# Minibinder design against an Asp23/Gls24 family protein

The binder covered a surface of the target where the edge of a β-sheet ran beside a helix and its neighbouring loops. The target was a bacterial Asp23/Gls24 family envelope stress response protein, and the binder was an 87-residue minibinder. Every structure and binding effect described here was computed rather than measured.

Target sequence: MADKRVELIDEDGRISIAEDVIASIARIAAEKVDGIAHSSGSASGGLMSIFGGEDVAPNIKTDLSNETVRVELRISVEYGYPVHEVAQGVQQNVQRDIEQLAGVTVSNVDVFVKKVVPPHTHSVEE

Starting binder: SDFDAKAYIKEALKEGVEVLEFDANDLEDLDEFDELVDALYEARGGKEFVYYLNNNPKNGKGVWLLVLKKTEEAAEKAAKKAAKKKN

Predicted complex (target, then binder):
Amino acid sequence: MADKRVELIDEDGRISIAEDVIASIARIAAEKVDGIAHSSGSASGGLMSIFGGEDVAPNIKTDLSNETVRVELRISVEYGYPVHEVAQGVQQNVQRDIEQLAGVTVSNVDVFVKKVVPPHTHSVEE
Amino acid sequence: SDFDAKAYIKEALKEGVEVLEFDANDLEDLDEFDELVDALYEARGGKEFVYYLNNNPKNGKGVWLLVLKKTEEAAEKAAKKAAKKKN
């Protein structure tokens, strides 16, 4: 009956995929794209740090009438990467991974590039 | 023959331009967009700036926006407003 869409923390017995799960999929998918920078110069390679402490979680909205999910992401891009290619790669990876892993249809992935930062922000702890 | 993105950004900032629009279906626009992003980054001293990219996978449309507003809130509002008008 309602197995074809995201139900935001719906406790009434419908198929429910928590927004946090979809947001986690989106973060991981975005990090796979070359050129994604950590927002505050965190150490490179961290899967959970692409949105840093100043970033907010991806903004997930459902559209039950159209059976789709809309995702908004705020990212930072390393200087020297073609920003439009990085943003397109994020849109493609996020849509693909959400649809494959969560089984819901994505209507939009809106990408806001917050910053262009120096390559490999040099936050070496040692 | 080189596009002078630095001069373009300098003039746009001086005139108080809020948003520059680019057609995602025009490859020359995309090359100029990338150069303008780099020029804006340098004009701001390597500091943050905000712009909005919208590519709806279902309809294939795309308008790349370079937003010249300095605060995150103002830039998001300007980008969303400009993107909706172009759809």
């Amino acid at each position: 009956m309602a197995d074809k869409r995201v139900e935001l923390i719906d406790e009434d017995g419908r198929i429910s995929i928590a927004e946090d799960v979809i947001a986690s999929i989106a973060r991981i998918a975005a990090e796979k794209v070359d050129g994604i920078a950590h927002s505050s110069g965190s150490a490179s390679g961290g899967l959970m740090s692409i949105f840093g402490g100043e970033d907010v979680a991806p903004n997930i909205k459902t559209d039950l009438s159209n059976e789709t999910v809309r995702v908004e992401l705020r990212i930072s891009v390393e200087y020297g990467y073609p920003v439009h290619e990085v943003a397109q790669g994020v849109q493609q990876n996020v849509q693909r991974d959400i649809e494959q892993l969560a089984g819901v249809t994505v209507s939009n992935v809106d990408v806001f590039v917050k910053k262009v930062v120096p390559p490999h922000t040099h936050s070496v702890e040692e | 023959s080189d596009f002078d993105a630095k001069a373009y950004i300098k003039e746009a900032l001086k005139e108080g331009v809020e948003v520059l629009e680019f057609d995602a279906n025009d490859l020359e626009d995309l090359d100029e967009f990338d150069e303008l992003v780099d020029a804006l980054y340098e004009a701001r001293g390597g500091k943050e700036f905000v712009y909005y990219l919208n590519n709806n996978p279902k309809n294939g449309k795309g308008v790349w926006l370079l937003v010249l507003k300095k605060t995150e809130e103002a830039a998001e509002k300007a980008a969303k407003k400009a993107a909706k008008k172009k759809n």

At the start, the binder's second helix lay against target Y79, P82, V83 and H84, while its second strand paired with the target's at V113. Each variant was made from the parent sequence, the best design up to that point. All mutations refer to the binder.

## 1. F33H, Y41F, Y51E

Given F33H, Y41F and Y51E, the model expected diminished binding, and no reliable complex emerged. On the binder's second helix, F33 had touched target V83, and Y41 had covered Y79 and V116 to P118. Strand residue Y51 had met target V83, V113 and V116. Polar groups at 33 and 51 probably suited these valines poorly, though no mutation was isolated.

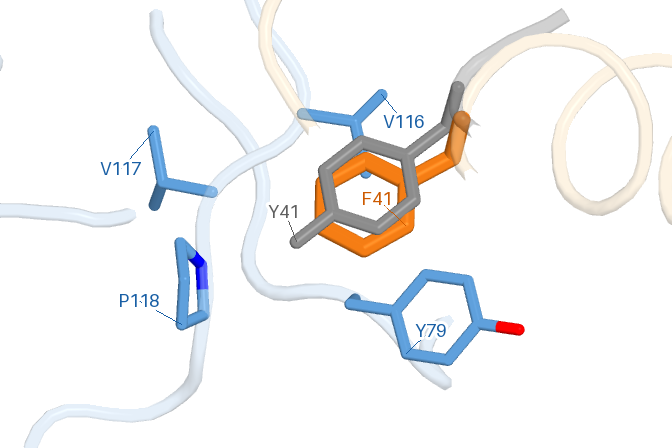
Y41F beside target Y79, V116, V117 and P118, with the old side chain gray, the new one orange and target residues blue. Throughout, dashed lines are the polar contacts of just the one model drawn; a bond that most other predictions lack is treated as absent in the text.

## 2. V37I, F49D, K69G

Grafting V37I, F49D and K69G onto the parent sequence left its predicted grip about the same. Helix residue I37 kept the contact with target V83, and loop position 69 stayed off the interface. D49 gave up the phenylalanine's contact with target V116, and F33 lost V83, but Y51 gained K114. The parent sequence was kept.

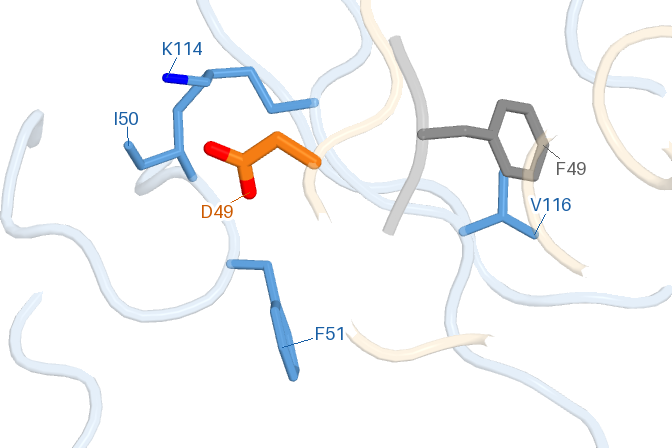
F49D near target K114 and V116.

## 3. Y52I

Y52I likely left complex formation unaffected and was not carried forward. The tyrosine, on the binder's second strand, had rested against target F112. The isoleucine instead met V83 and V113 and paired its backbone with V113, apparently trading one hydrophobic contact for another.

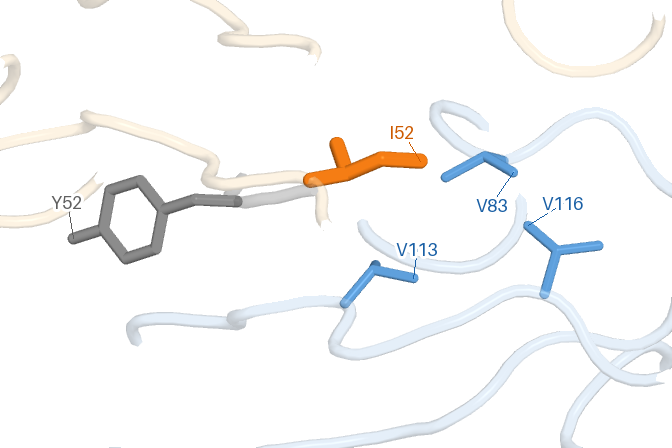
Y52I with target V83, V113 and V116.

## 4. V50I, Y51N, E72F, E76Q

The interface after V50I, Y51N, E72F and E76Q was predicted to be less stable, and its geometry was uncertain. V50 had only grazed the target, but N51 removed a ring from among the target's valines. On the third helix, binder E72 had touched target K114, and E76 had formed a salt bridge with R74. Lost hydrophobic cover or lost charge could explain the result.

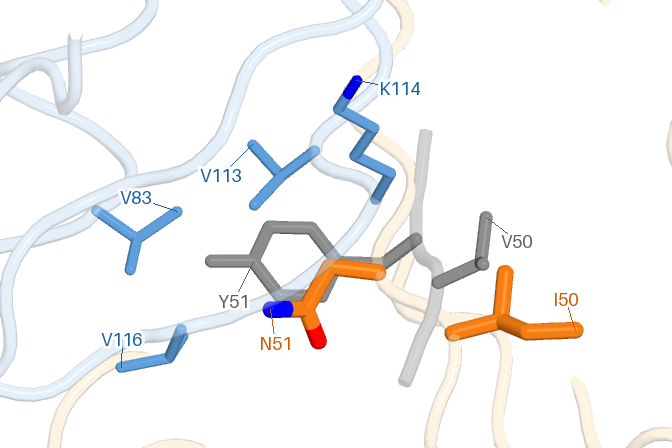
Y51N and V50I near target V83, V113, K114 and V116.

## 5. N59D

With N59D, the predicted affinity stayed about where it was. Neither side chain at this loop position made lasting contact with the target, so the added charge had no evident partner. The parent sequence remained.

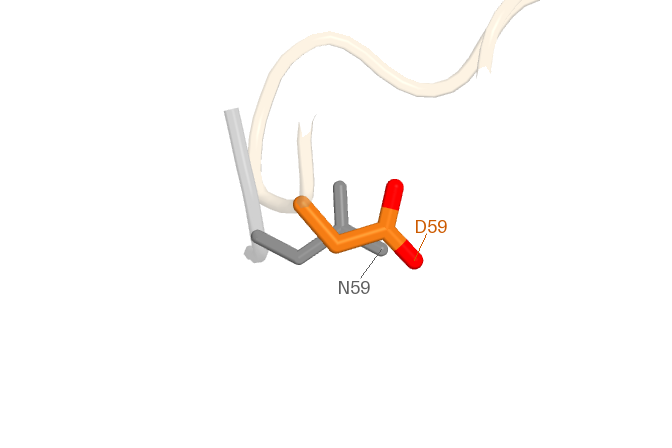
N59D, with no target residue close enough to be drawn.

## 6. E42N, Y51W, L53R, E76S

Given E42N, Y51W, L53R and E76S, the model expected weaker binding and could not place the binder reliably. E42 had hydrogen-bonded to target Y79, and E76 had paired with R74. The variant shortened both, enlarged the ring at 51, and put a charge where L53 had brushed target V83, V111 and V113. Any of these could have contributed.

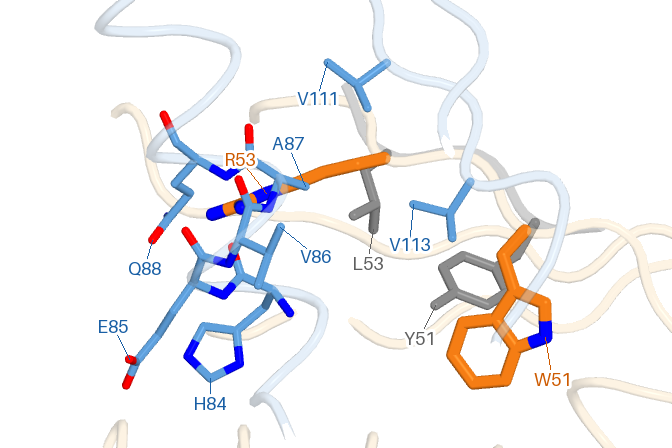
Y51W and L53R near target H84, A87, V111 and V113.

## 7. G46S, E48V, F49Y, Y52I

Grafting G46S, E48V, F49Y and Y52I onto the parent sequence greatly improved its predicted grip, and this variant became the parent sequence.

The binder shifted along the target's strand. Backbone pairing with target V113 passed from Y51 to V50, while I52 paired with V111 and rested against A87. In the binder's loop, S46 touched target K115 and bonded backbone to backbone with V116, which the glycine had only grazed. V48 exchanged a salt bridge with K115 for hydrophobic contact with V116, and the ring at 49 moved from V116 to F112 and K114. Binder D34 lost target P82, and E42 lost its bond to Y79.

The longer run of backbone pairing probably outweighed those losses. Y52I alone had been neutral, so the gain appeared to need at least one of the other mutations.

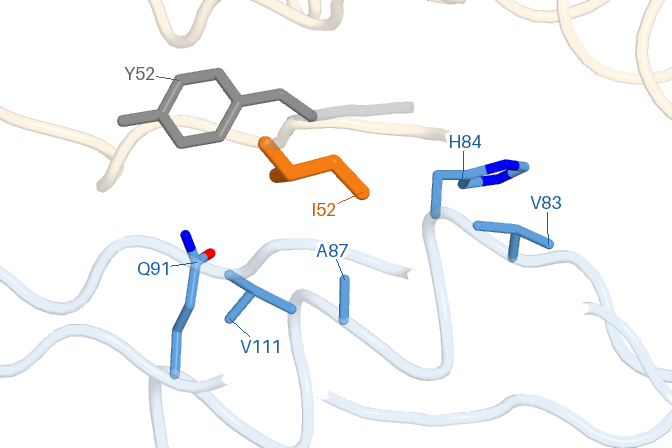
Y52I with target V83, H84, A87, Q91 and V111.

## 8. Y51V

Y51V was predicted to strongly disfavor complex formation. In the shifted arrangement, the tyrosine had spanned target V111 and F112, whereas valine reached only F112. Binder S46 also lost its contacts with target K115 and V116, and Y49 lost F112. Valine generally suits strands, but here the tyrosine's reach seemed to help hold the whole segment in place.

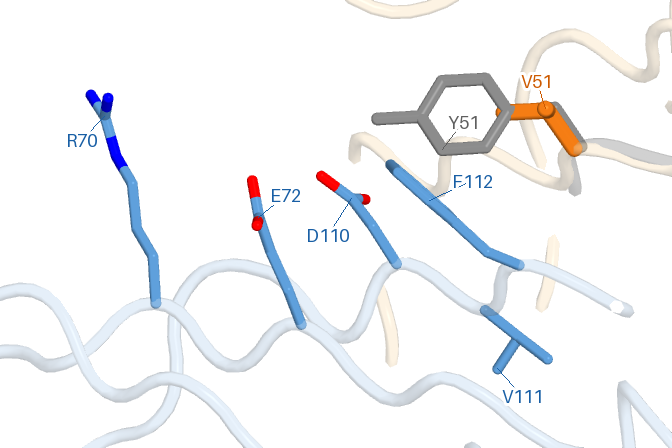
Y51V beside target D110, V111 and F112.

## 9. V50A

The interface after V50A was predicted to be more stable, and the mutation was carried forward. Alanine gave up the valine's contact with target V83 but kept both its contact and its backbone pairing with V113. Binder F33 gained target H84, and the I52 backbone gained a hydrogen bond to Q91. The smaller side chain may have let the two proteins settle closer together.

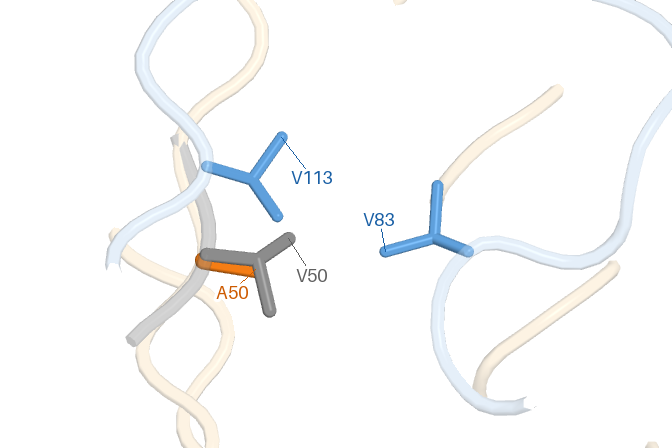
V50A beside target V83 and V113.

## 10. L53P, N59D, W64Y

With L53P, N59D and W64Y, the predicted affinity rose, and all three entered the parent sequence. On the binder's third strand, Y64 kept the tryptophan's contact with target H84 and added hydrogen bonds to the H84 backbone and to Q88. Binder D34 regained target P82 and bonded to the backbone of V83 and H84. Loop residue P53 only skimmed target Q91 and D110, where leucine had rested against D110, and D59 stayed clear. The tyrosine hydroxyl offered a plausible explanation, but it was not tested alone.

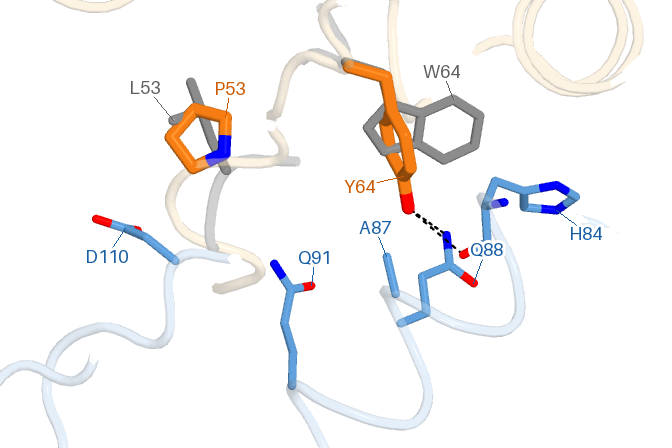
W64Y and L53P near target H84, A87, Q88, Q91 and D110.

## 11. Y49I, I52W, E72Y

Given Y49I, I52W and E72Y, the model expected greatly diminished binding and found no dependable arrangement. Y49 had covered target F112 and K114, I52 had fitted against A87 and V111, and binder E72 now formed a salt bridge with target R74. Tryptophan may have crowded the space between the target's helix and strand, although the lost ring and charge could also have mattered.

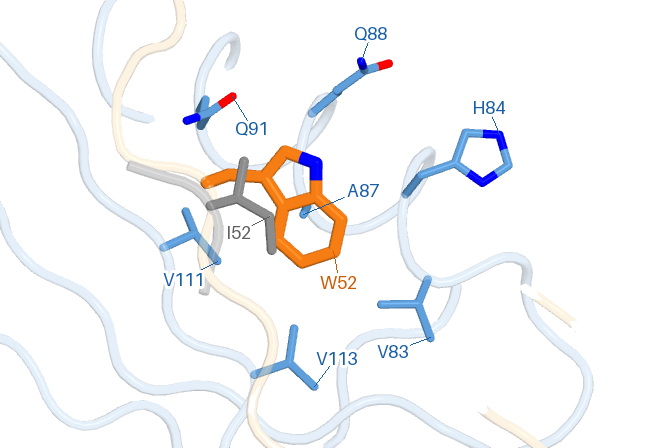
I52W near target A87, Q91, V111 and V113.

## 12. D34E, D38A, E42Y

Grafting D34E, D38A and E42Y onto the second helix left the predicted grip essentially unchanged, and the parent sequence was kept. E34 preserved the aspartate's hydrogen bonds to target V83 and H84 and made further contact with V83. A38 still touched target Y79, but Y42 lost the bond that E42 had re-formed with it. Binder V48 and Y64 lost their bonds to the backbone of target K115 and H84, respectively, and binder E72 lay less closely against R74. These losses appeared tolerable.

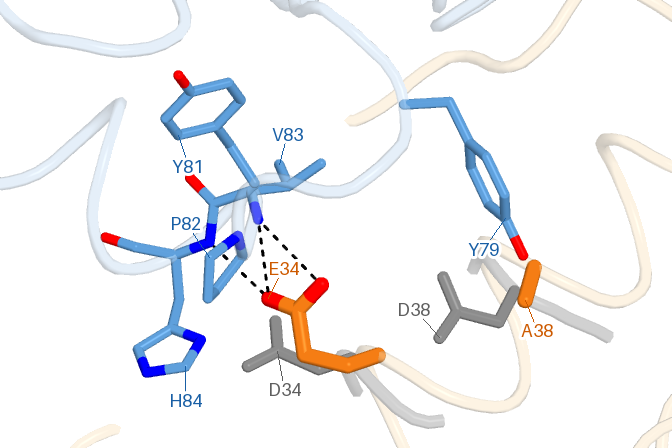
D34E and D38A near target Y79, P82, V83 and H84.

## 13. V48I, Y49Q, I52K, P53R

V48I, Y49Q, I52K and P53R together likely disfavored complex formation strongly, leaving no credible model of the complex. I48 was a modest change beside target V116, but Q49 removed the ring over F112 and K114. K52 brought charge to the nonpolar site at target A87 and V111, with R53 adding more near Q91 and D110. Burying lysine was one plausible cost.

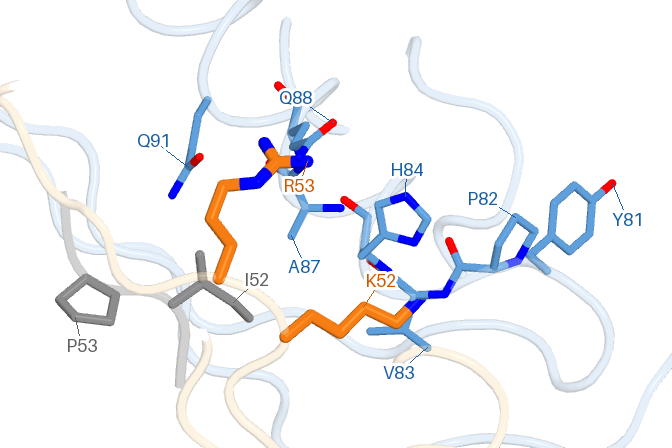
I52K and P53R near target V83, H84, A87 and Q91.

## 14. S46L, I52E, N56P, E72M

The interface after S46L, I52E, N56P and E72M was predicted to be far less stable, with no well-defined docking. L46 removed a hydroxyl that had bonded to the backbone of target V116, and M72 could not form the salt bridge with R74. Loop residue N56 had only brushed target S107. Glutamate at 52 probably suited A87 and V111 poorly, though its share was unresolved.

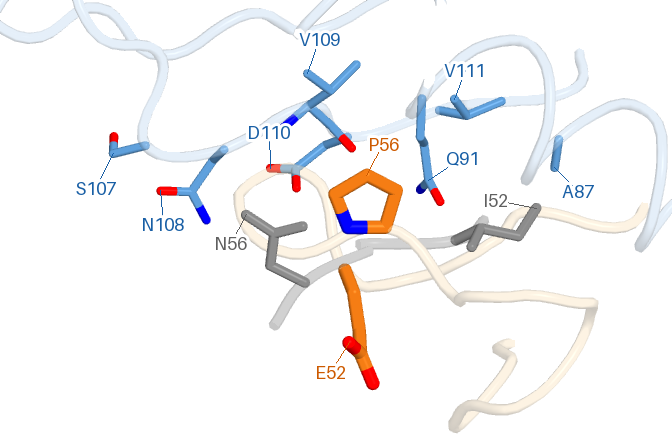
I52E and N56P near target A87, Q91, S107 and V111.

## 15. A50L, E72I, E76W, K80R

With A50L, E72I, E76W and K80R, the predicted affinity fell sharply, and the binder's position became uncertain. Binder E72 and E76 had both paired with target R74 and touched F112, while binder K80 had paired with the target's own E72. Arginine preserved the charge at 80, but both acids were gone. Leucine also added bulk beside target V113, where a smaller residue had helped.

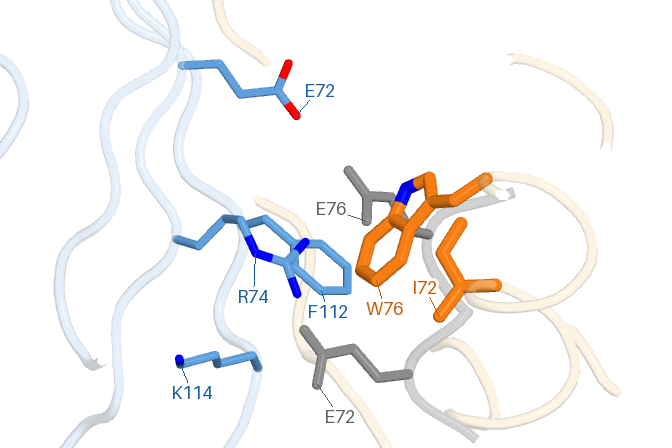
E76W and E72I opposite target E72, R74, F112 and K114.

## 16. Y51F, I52T, Y64E

Given Y51F, I52T and Y64E, the model expected much weaker binding and gave no trustworthy complex. F51 lacked the hydroxyl of a tyrosine that had lain across target D110 to F112. T52 offered less hydrophobic surface to A87 and V111, and E64 replaced the tyrosine that had engaged H84 and Q88. The individual costs could not be separated.

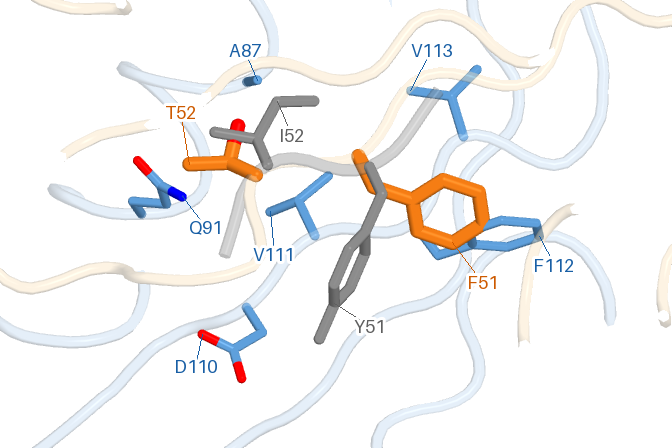
I52T and Y51F near target A87, D110, V111 and F112.

## 17. L30D, Y41H, N55S

Grafting L30D, Y41H and N55S onto the parent sequence greatly loosened its predicted grip, and no convincing placement remained. On the second helix, L30 had rested against target H84, and Y41 had covered Y79, V116 and V117. Loop residue N55 had touched Q91. More polar side chains at 30 and 41 may have undermined the helix's hydrophobic contacts.

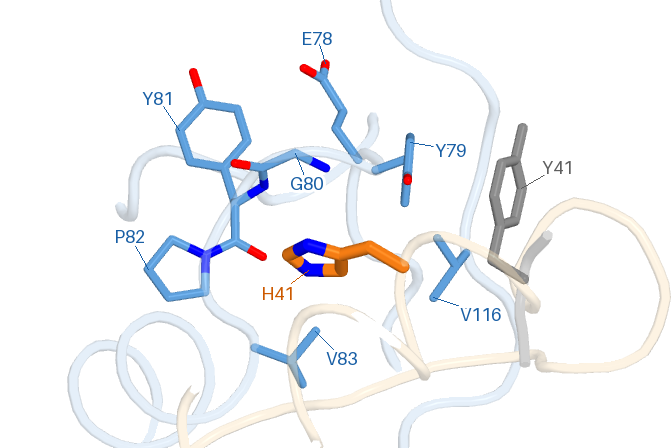
Y41H near target Y79, P82, V83 and V116.

## The final design and what the target favored

Variant 10 was the best design, with a confidently modelled interface and far better predicted binding than the start. It carried G46S, E48V, F49Y, V50A, Y52I, L53P, N59D and W64Y.

Final binder: SDFDAKAYIKEALKEGVEVLEFDANDLEDLDEFDELVDALYEARGSKVYAYIPNNNPKDGKGVYLLVLKKTEEAAEKAAKKAAKKKN

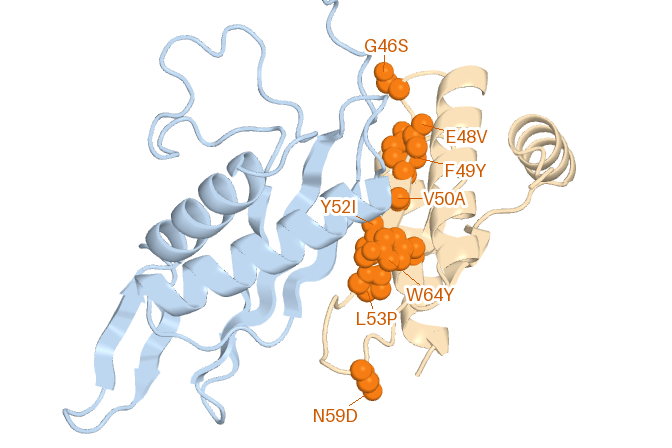
The final complex, with the target pale blue, the binder pale orange and side chains that differ from the start shown as orange spheres.

Above all, the predictions favored extended backbone pairing along the target's edge strand, with binder positions 46, 48, 50 and 52 meeting target V116, K115, V113 and V111. The clearest side-chain preferences, each from a single mutation, were alanine over valine at 50 and tyrosine over valine at 51. The best model also had serine at 46, valine at 48, tyrosine at 49 over target F112 and K114, and isoleucine at 52 against A87 and V111.

Around the target's helix, the predictions favored hydrophobic binder residues at 30 and 33, an acid at 34 to bond with V83 and H84, and tyrosine at 64 to reach H84 and Q88. Binder Y41 covered target Y79, V116 and V117, and acids at 72 and 76 complemented target R74. Positions 38, 42 and 59 appeared more tolerant.

The predictions argued against bulk at 50, charged, polar or oversized side chains at 52, polar replacements at 30 and 41, and removal of the acids facing R74. Most of these warnings came from variants with several mutations, so they were less certain for any one position.